# Interface mutations in a nanobody designed against a DUF3293 protein

Target, a DUF3293 domain-containing protein from an Opitutae bacterium: MTLSPSPSRRGAFFFYADALAKTSMNPAYFETVFLVDPKFVGHPPERFAVITAHNPKDQLLDENENRRLLEKLEESLLDSDKSFFPVTGSSPDGTHKEAGFGISCTLREALCIGMGFNQNAIYWIERENLQVIECSSGKAQDLGSWKDRLRT

Starting nanobody (VHH): QVQLVESGGGLVQAGGSLTLSCVASGRTSSIRRMGWFRQAPGKEREFVAAINWSDGNTNYADSVKGRFTISRDDAKNTVYLQMNSLKPEETAVYYCAASDRRLYSTYPESYAYWGQGTQVTVSS

Predicted complex (target, then binder):
Amino acid sequence: MTLSPSPSRRGAFFFYADALAKTSMNPAYFETVFLVDPKFVGHPPERFAVITAHNPKDQLLDENENRRLLEKLEESLLDSDKSFFPVTGSSPDGTHKEAGFGISCTLREALCIGMGFNQNAIYWIERENLQVIECSSGKAQDLGSWKDRLRT
Amino acid sequence: QVQLVESGGGLVQAGGSLTLSCVASGRTSSIRRMGWFRQAPGKEREFVAAINWSDGNTNYADSVKGRFTISRDDAKNTVYLQMNSLKPEETAVYYCAASDRRLYSTYPESYAYWGQGTQVTVSS
């Protein structure tokens, strides 16, 4: 049986076996690397989120559906006057990729955006510290340094 | 059109401090981000620091983190760059820049408006 994250009073927590955990985060969220075009890397904002609209609720959609959802996310960012840059989340071996954005915003805004696009989790970066945060609970897990996960 | 005017440059000893100011005028409602670049003789213009207008989020070149602070005064359409612990290699013309683009980048091409520059000279 797969391990699920424990509800934590803190942002960091260990997975443990759970008999019927149906809301546990996909382990792939903890291994994600971020692909960013060199012209957008360098000196990212001190606080930002990485959010995709792909595969709501971790249900795989076809390429056309995911493209339409990503276009809706971009339109939402433009309508709310957000500063953003393209970011693709990727498995370390490159076999699974989800296009998204790095977004200059508050954590509260990031969670609202993620929930609005039915994402189970978003990534939050503050002063190089990377967290993955479950949208429904706000539970966070520290993933170390953003720079260590960045690929150009 | 947006006009940017820098002030506060000058001569300072190594280890000293200096504050630059940049006042924006004109169609300032279009500004989404303001920042500073610098250019030493014979080198390309490089990013120093910027601040987003809507949320106050900042970003810095690695070489200046912990020593430089960017801040803003929304009422005066002004940004400030406080430079502490200055080093001789930071001698350059410092340019204020503003972007009206939502797409984030630290590259100079993303900034539509530029000041004329102010000289900072750090003597050893």

The site spans target residues Lys39 to Arg47 and Leu78 to Pro86, together with target Ser104, Cys105, Glu128 and Lys147. The nanobody meets it mainly through CDR2 and CDR3, with further contacts from CDR1 and the framework. Numbering is sequential along each chain, and residues belong to the binder unless marked as the target's.

All structures and effects on binding reported here come from computation, not experiment. Each trial is compared with the incumbent, the best design up to that point.

1. Arg102Leu and Thr106Gln alter CDR3. Arg102 forms a salt bridge with target Asp81, contacts target Leu78 and pairs backbones with target Phe84, while Thr106 rests against target His43. The modelled interface deteriorates, and the starting design stays. The variant has no reliable pose; losing the arginine's polar contacts is one possible cause.

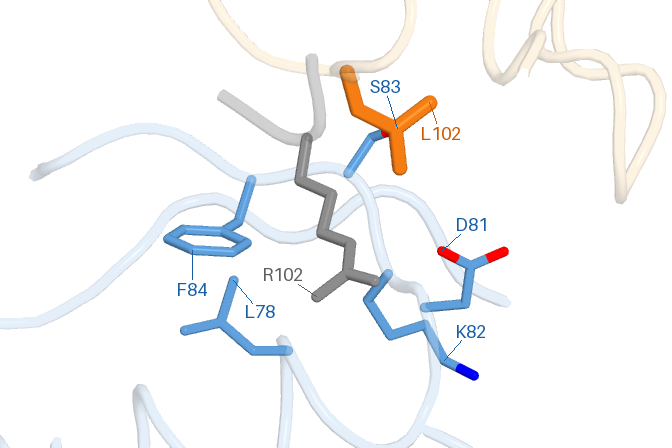
Arg102Leu laid onto the earlier pose near target Leu78, Asp81 and Phe84, with the old side chain gray, the new one orange and target residues blue. In every panel, a dashed line is a polar contact in that particular model; the text follows the consensus of the predictions, so the two can differ.

2. Thr106Pro and Tyr107Ser replace CDR3 neighbors that lie against target His43 and Lys39, respectively. The pair is computed to be favorable and is carried forward. Pro106 touches target Phe40 as well as His43, whereas Ser107 only grazes target Lys39. Proline's nonpolar ring may suit these aromatic residues and stiffen the loop, although the serine could also contribute.

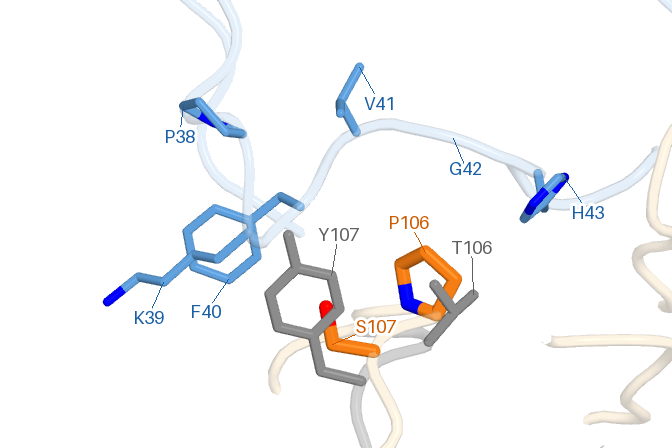
Thr106Pro and Tyr107Ser beside target Lys39, Phe40 and His43.

3. Arg32His changes the CDR1 residue that forms a salt bridge with target Asp81, and Asp55His a CDR2 residue hydrogen-bonded to target Ser104. The variant is predicted to bind far more weakly and is dropped. It cannot be placed with confidence. Mostly neutral histidine probably substitutes poorly for one or both charged side chains.

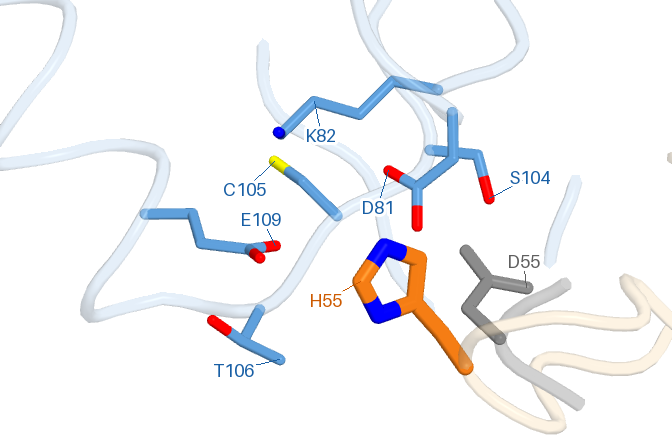
Asp55His near target Asp81, Lys82 and Ser104.

4. Gly56Lys adds a side chain where CDR2 skims target Arg47. Tyr104Leu replaces a CDR3 ring that lies against target Pro44, Pro45 and Phe85 and hydrogen-bonds to the target His43 backbone. The pair is predicted to be harmless but no better, so the incumbent stands. Lys56 remains marginal, while Leu104 contacts target Pro45, Ser83, Phe84 and Phe85, perhaps trading one set of contacts for an equivalent one.

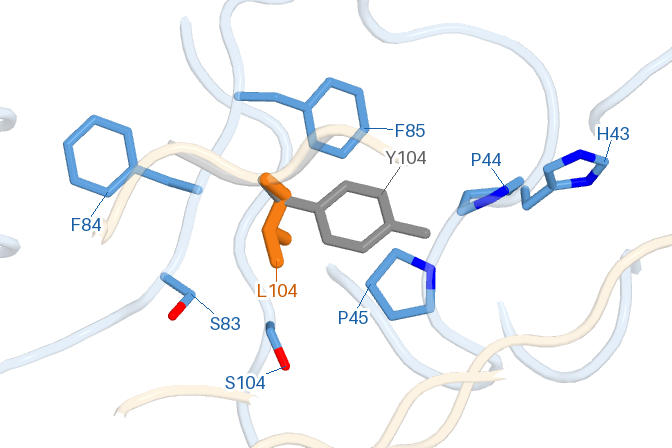
Tyr104Leu among target His43, Pro45, Phe84 and Phe85.

5. Asn57Trp replaces a CDR2 amide hydrogen-bonded to target Arg47 and Ser104, and Arg102Glu reverses the charge facing target Asp81. The result is computed to be highly unfavorable and is discarded. No dependable pose emerges. Repulsion between the two acids is plausible, as is crowding by the large indole.

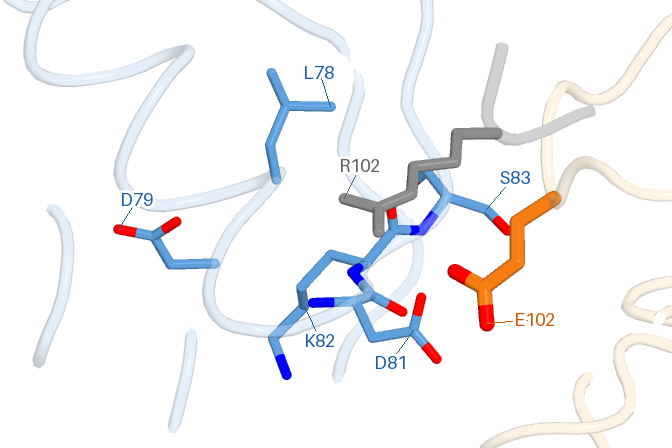
Arg102Glu superimposed on the earlier pose, near target Leu78 and Asp81.

6. Asp55Ser shortens a hydrogen-bond partner of target Ser104, while Leu103Phe enlarges a CDR3 residue set against target Phe40, Phe84 and Pro86. The modelled interface deteriorates sharply, and neither mutation is kept. The binding geometry becomes uncertain. Serine may fall short of its partner, or the phenyl ring may not fit the space that leucine fills.

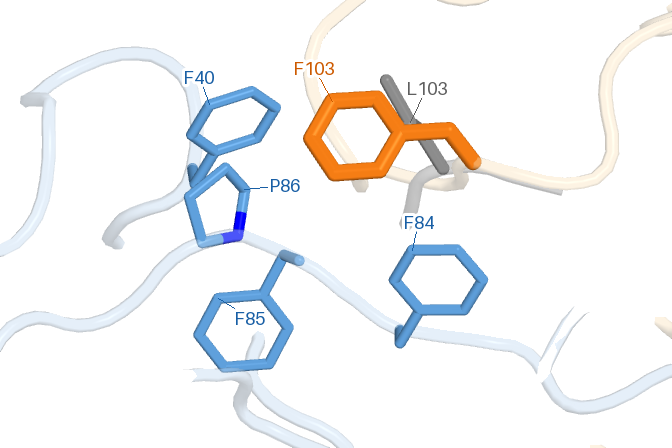
Leu103Phe with target Phe40, Phe84, Phe85 and Pro86.

7. Arg102Asn exchanges the salt bridge to target Asp81 for a short neutral amide, and Tyr104Ile replaces the ring lying on target Pro44, Pro45 and Phe85. This design is predicted to bind more tightly and becomes the incumbent. Asn102 hydrogen-bonds to target Asp81 and the target Lys82 backbone, and fits against target Leu78, Lys82 and Phe84. Ile104 contacts target Pro45, Ser83, Phe84 and Phe85. Both keep their backbone bonds to target Phe84, suggesting that compact side chains can settle closely around this strand.

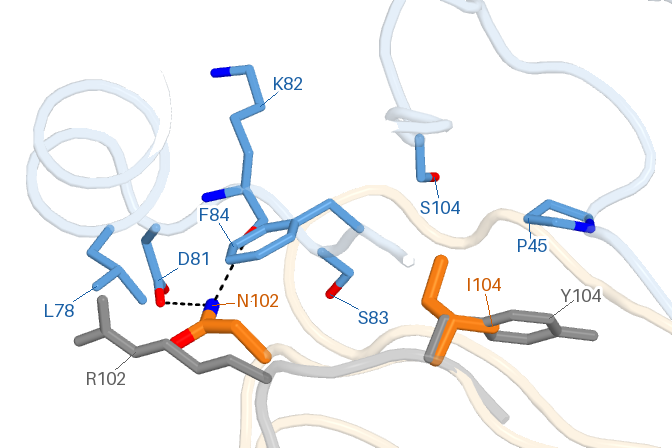
Arg102Asn and Tyr104Ile with target Pro45, Leu78, Asp81, Lys82 and Phe84.

8. Ile104Tyr and Pro106Thr restore two starting residues. Ile104 sits between target Pro45 and the strand carrying target Phe85, and Pro106 touches target Phe40 and His43. The reversion is predicted to be harmful and is not adopted. Tyr104 regains its bond to the target His43 backbone, but Thr106 misses target Phe40, and Asn102 loses its packing against target Lys82. The recovered bond apparently does not offset the lost packing.

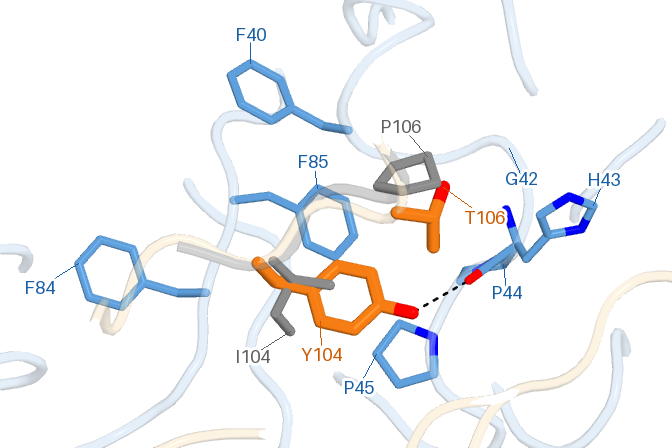
Ile104Tyr and Pro106Thr near target Phe40, His43, Pro45 and Phe85.

9. Asp55Tyr replaces the acid bonded to target Ser104, and Asn102Asp the amide bonded to target Asp81 and Lys82. Predicted binding is much weaker, so the incumbent remains. The model finds no trustworthy pose. Aspartate matches asparagine in size but lacks its side-chain hydrogen-bond donor and may repel target Asp81; the bulk of Tyr55 could equally be responsible.

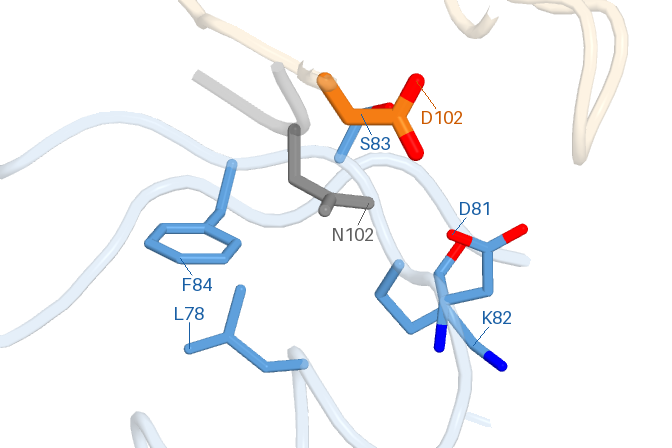
Asn102Asp overlaid on the earlier pose, beside target Asp81, Lys82 and Phe84.

10. Ile104Tyr again changes the residue against target Pro45 and Phe85, now with Ser107Tyr, at a serine that in this incumbent hydrogen-bonds to the target Lys39 backbone. The combination is computed to be strongly unfavorable and is set aside. Tyr104 bonds to the target His43 backbone, and Tyr107 leans on target Lys39 and bonds to the target Val41 backbone. These contacts do not explain so large a loss.

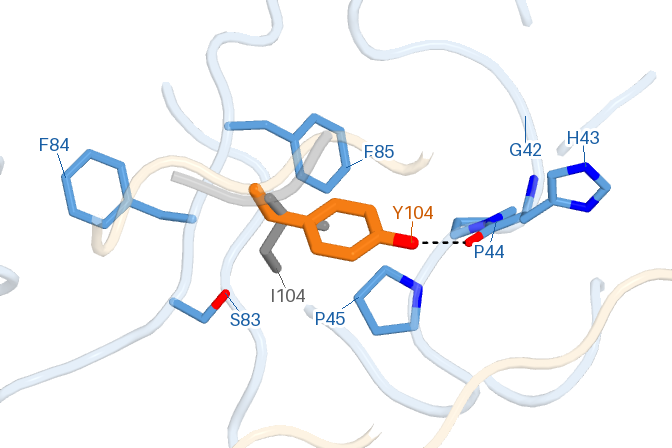
Ile104Tyr with target His43, Pro45, Phe84 and Phe85.

11. Asn52His alters a CDR2 residue hydrogen-bonded to target Ser104, and Ser110Asp a CDR3 residue with no persistent target contact. The modelled interface improves, and both mutations join the incumbent. His52 keeps the hydrogen bond and adds packing against target Pro45, while Asp110 forms a salt bridge with target Lys39. Elsewhere, Arg33 gains a bond to target Ser83. The ring and the complementary charge may both help, but their shares cannot be separated.

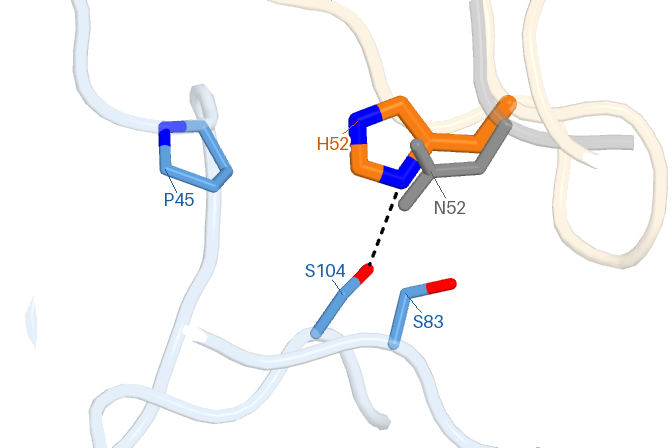
Asn52His beside target Pro45, Ser83 and Ser104.

12. Ile104Phe replaces the side chain nestled against target Pro45, Ser83, Phe84 and Phe85, and Ser107Arg one that now just brushes target Lys39. The variant is predicted to bind more weakly and is not retained. Phe104 keeps only the backbone bond to target Phe84, and His52 loses contact with target Pro45, suggesting a poorly fitting ring. Arg107 lies against target Lys39, where like charges may add a penalty.

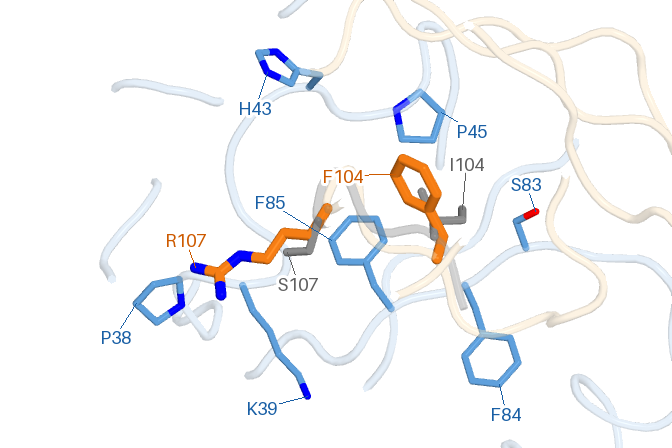
Ile104Phe and Ser107Arg near target Lys39, Pro45, Phe84 and Phe85.

13. Thr58Asp changes a CDR2 residue that pairs backbones with target Glu46, and Ser105Gly a CDR3 residue in faint contact with target Lys39 and Phe40. Together they are predicted to be very harmful, and the incumbent holds. The backbone bond survives and Gly105 makes no lasting contact, so the contacts explain little. An acid near target Glu46 or a more flexible CDR3 could be the cause.

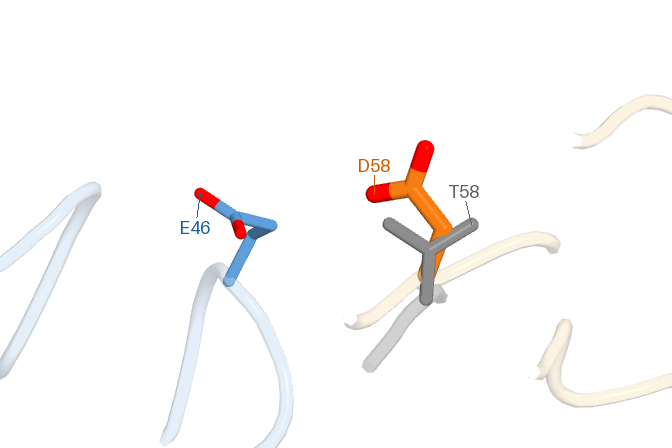
Thr58Asp next to target Glu46.

14. Asn57Gln lengthens the amide that hydrogen-bonds to target Ser104 and the backbone of target Glu46 and Arg47. Ile104Met replaces the branched side chain against target Pro45 and Phe85. The modelled interface deteriorates severely, and both are dropped. No pose is well defined. One extra methylene may misalign the amide's bonds, or flexible methionine may pack less firmly.

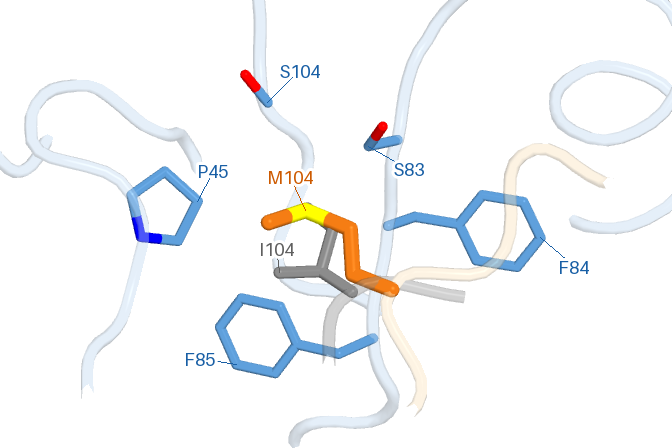
Ile104Met among target Pro45, Ser83, Phe84 and Phe85.

15. Ser99Asn and Ala112Asp alter two CDR3 residues without sustained target contacts. The computed effect is essentially neutral, and the incumbent is unchanged. Neither new side chain engages the target, which probably accounts for the tolerance.

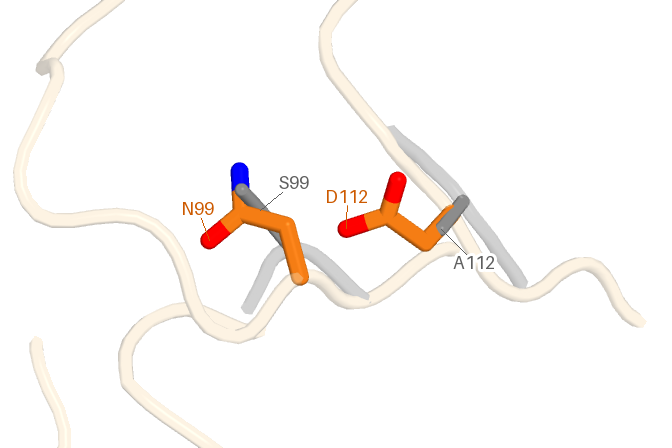
Ser99Asn and Ala112Asp, with no target residue close enough to draw.

16. Arg101Lys changes a residue that lightly touches target Ser83, and Leu103Asn one now packed against target Phe40 and Phe85. The pair is computed to be markedly unfavorable and is rejected. Lys101 has no stable partner, Asn103 only grazes target Phe84, and the bonds from Arg33 to target Ser83 and from Asn102 to target Lys82 disappear. A polar amide is probably a poor match for this aromatic patch.

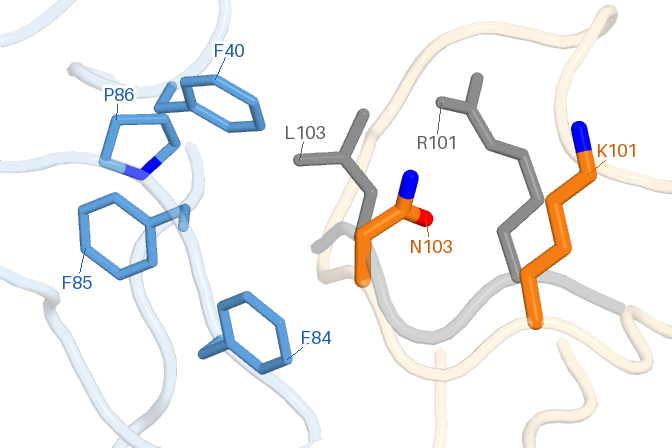
Leu103Asn and Arg101Lys with target Phe40, Phe84 and Phe85.

17. Asp55Pro removes the carboxylate bonded to target Ser104, and Arg101Ser shortens the residue at the edge of target Ser83. The variant is predicted to bind much more weakly, leaving the incumbent in place. Its position on the target is unresolved. Proline cannot supply the side-chain hydrogen bond and may distort CDR2, though Arg101 could also matter to the shape of CDR3.

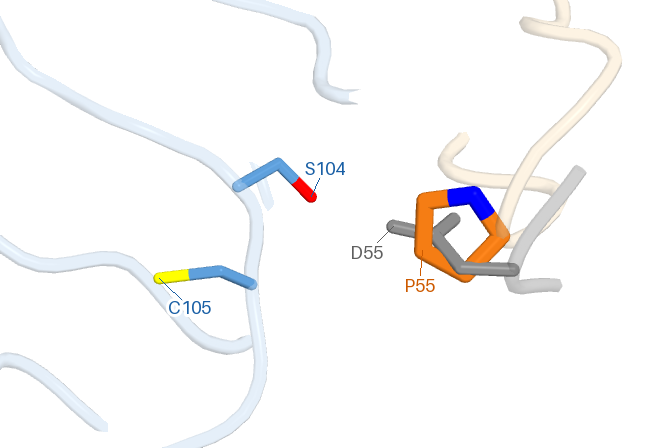
Asp55Pro near target Ser104 and Cys105.

The best design is that of trial 11, which is predicted to bind far more tightly than the start and has a confidently modelled interface. It carries Asn52His, Arg102Asn, Tyr104Ile, Thr106Pro, Tyr107Ser and Ser110Asp.

Final nanobody: QVQLVESGGGLVQAGGSLTLSCVASGRTSSIRRMGWFRQAPGKEREFVAAIHWSDGNTNYADSVKGRFTISRDDAKNTVYLQMNSLKPEETAVYYCAASDRNLISPSPEDYAYWGQGTQVTVSS

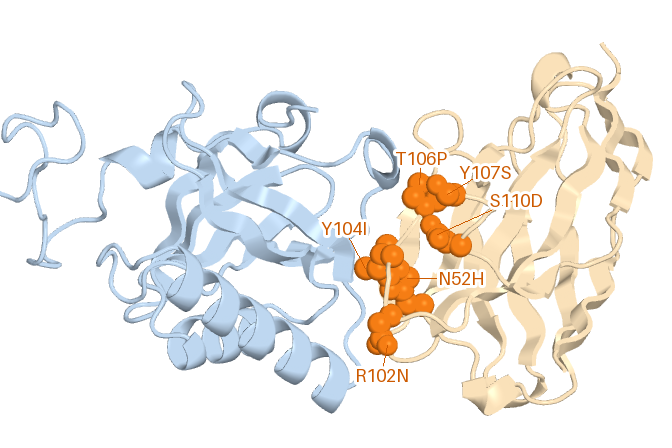
The final complex, with the target pale blue, the binder pale orange and side chains that differ from the start as orange spheres.

Because all mutations come in pairs, preferences at single positions are inferences. The predictions favor a compact CDR3 whose backbone bonds to target Phe84 at positions 102 and 104. Asparagine suits 102, while Leu103, Ile104 and Pro106 cover target Phe40, His43, Pro45 and Phe85 with moderately sized nonpolar side chains. In CDR2 they favor His52, Asp55 and Asn57 as hydrogen-bond partners of target Ser104, and Thr58 along the target Glu46 backbone. Complementary charges line the rim: Arg32, Asp62, Lys65 and Asp110 pair with target Asp81, Lys147, Glu128 and Lys39, respectively, although positions 62 and 65 are untested.

The predictions disfavor acids at 102 or 58, which face target acids, as well as leucine at 102, phenylalanine or asparagine at 103, aromatic rings or methionine at 104, and large residues at 107. Asp55 and Asn57 appear best left alone, since every variant that replaces either one loses a reliable pose.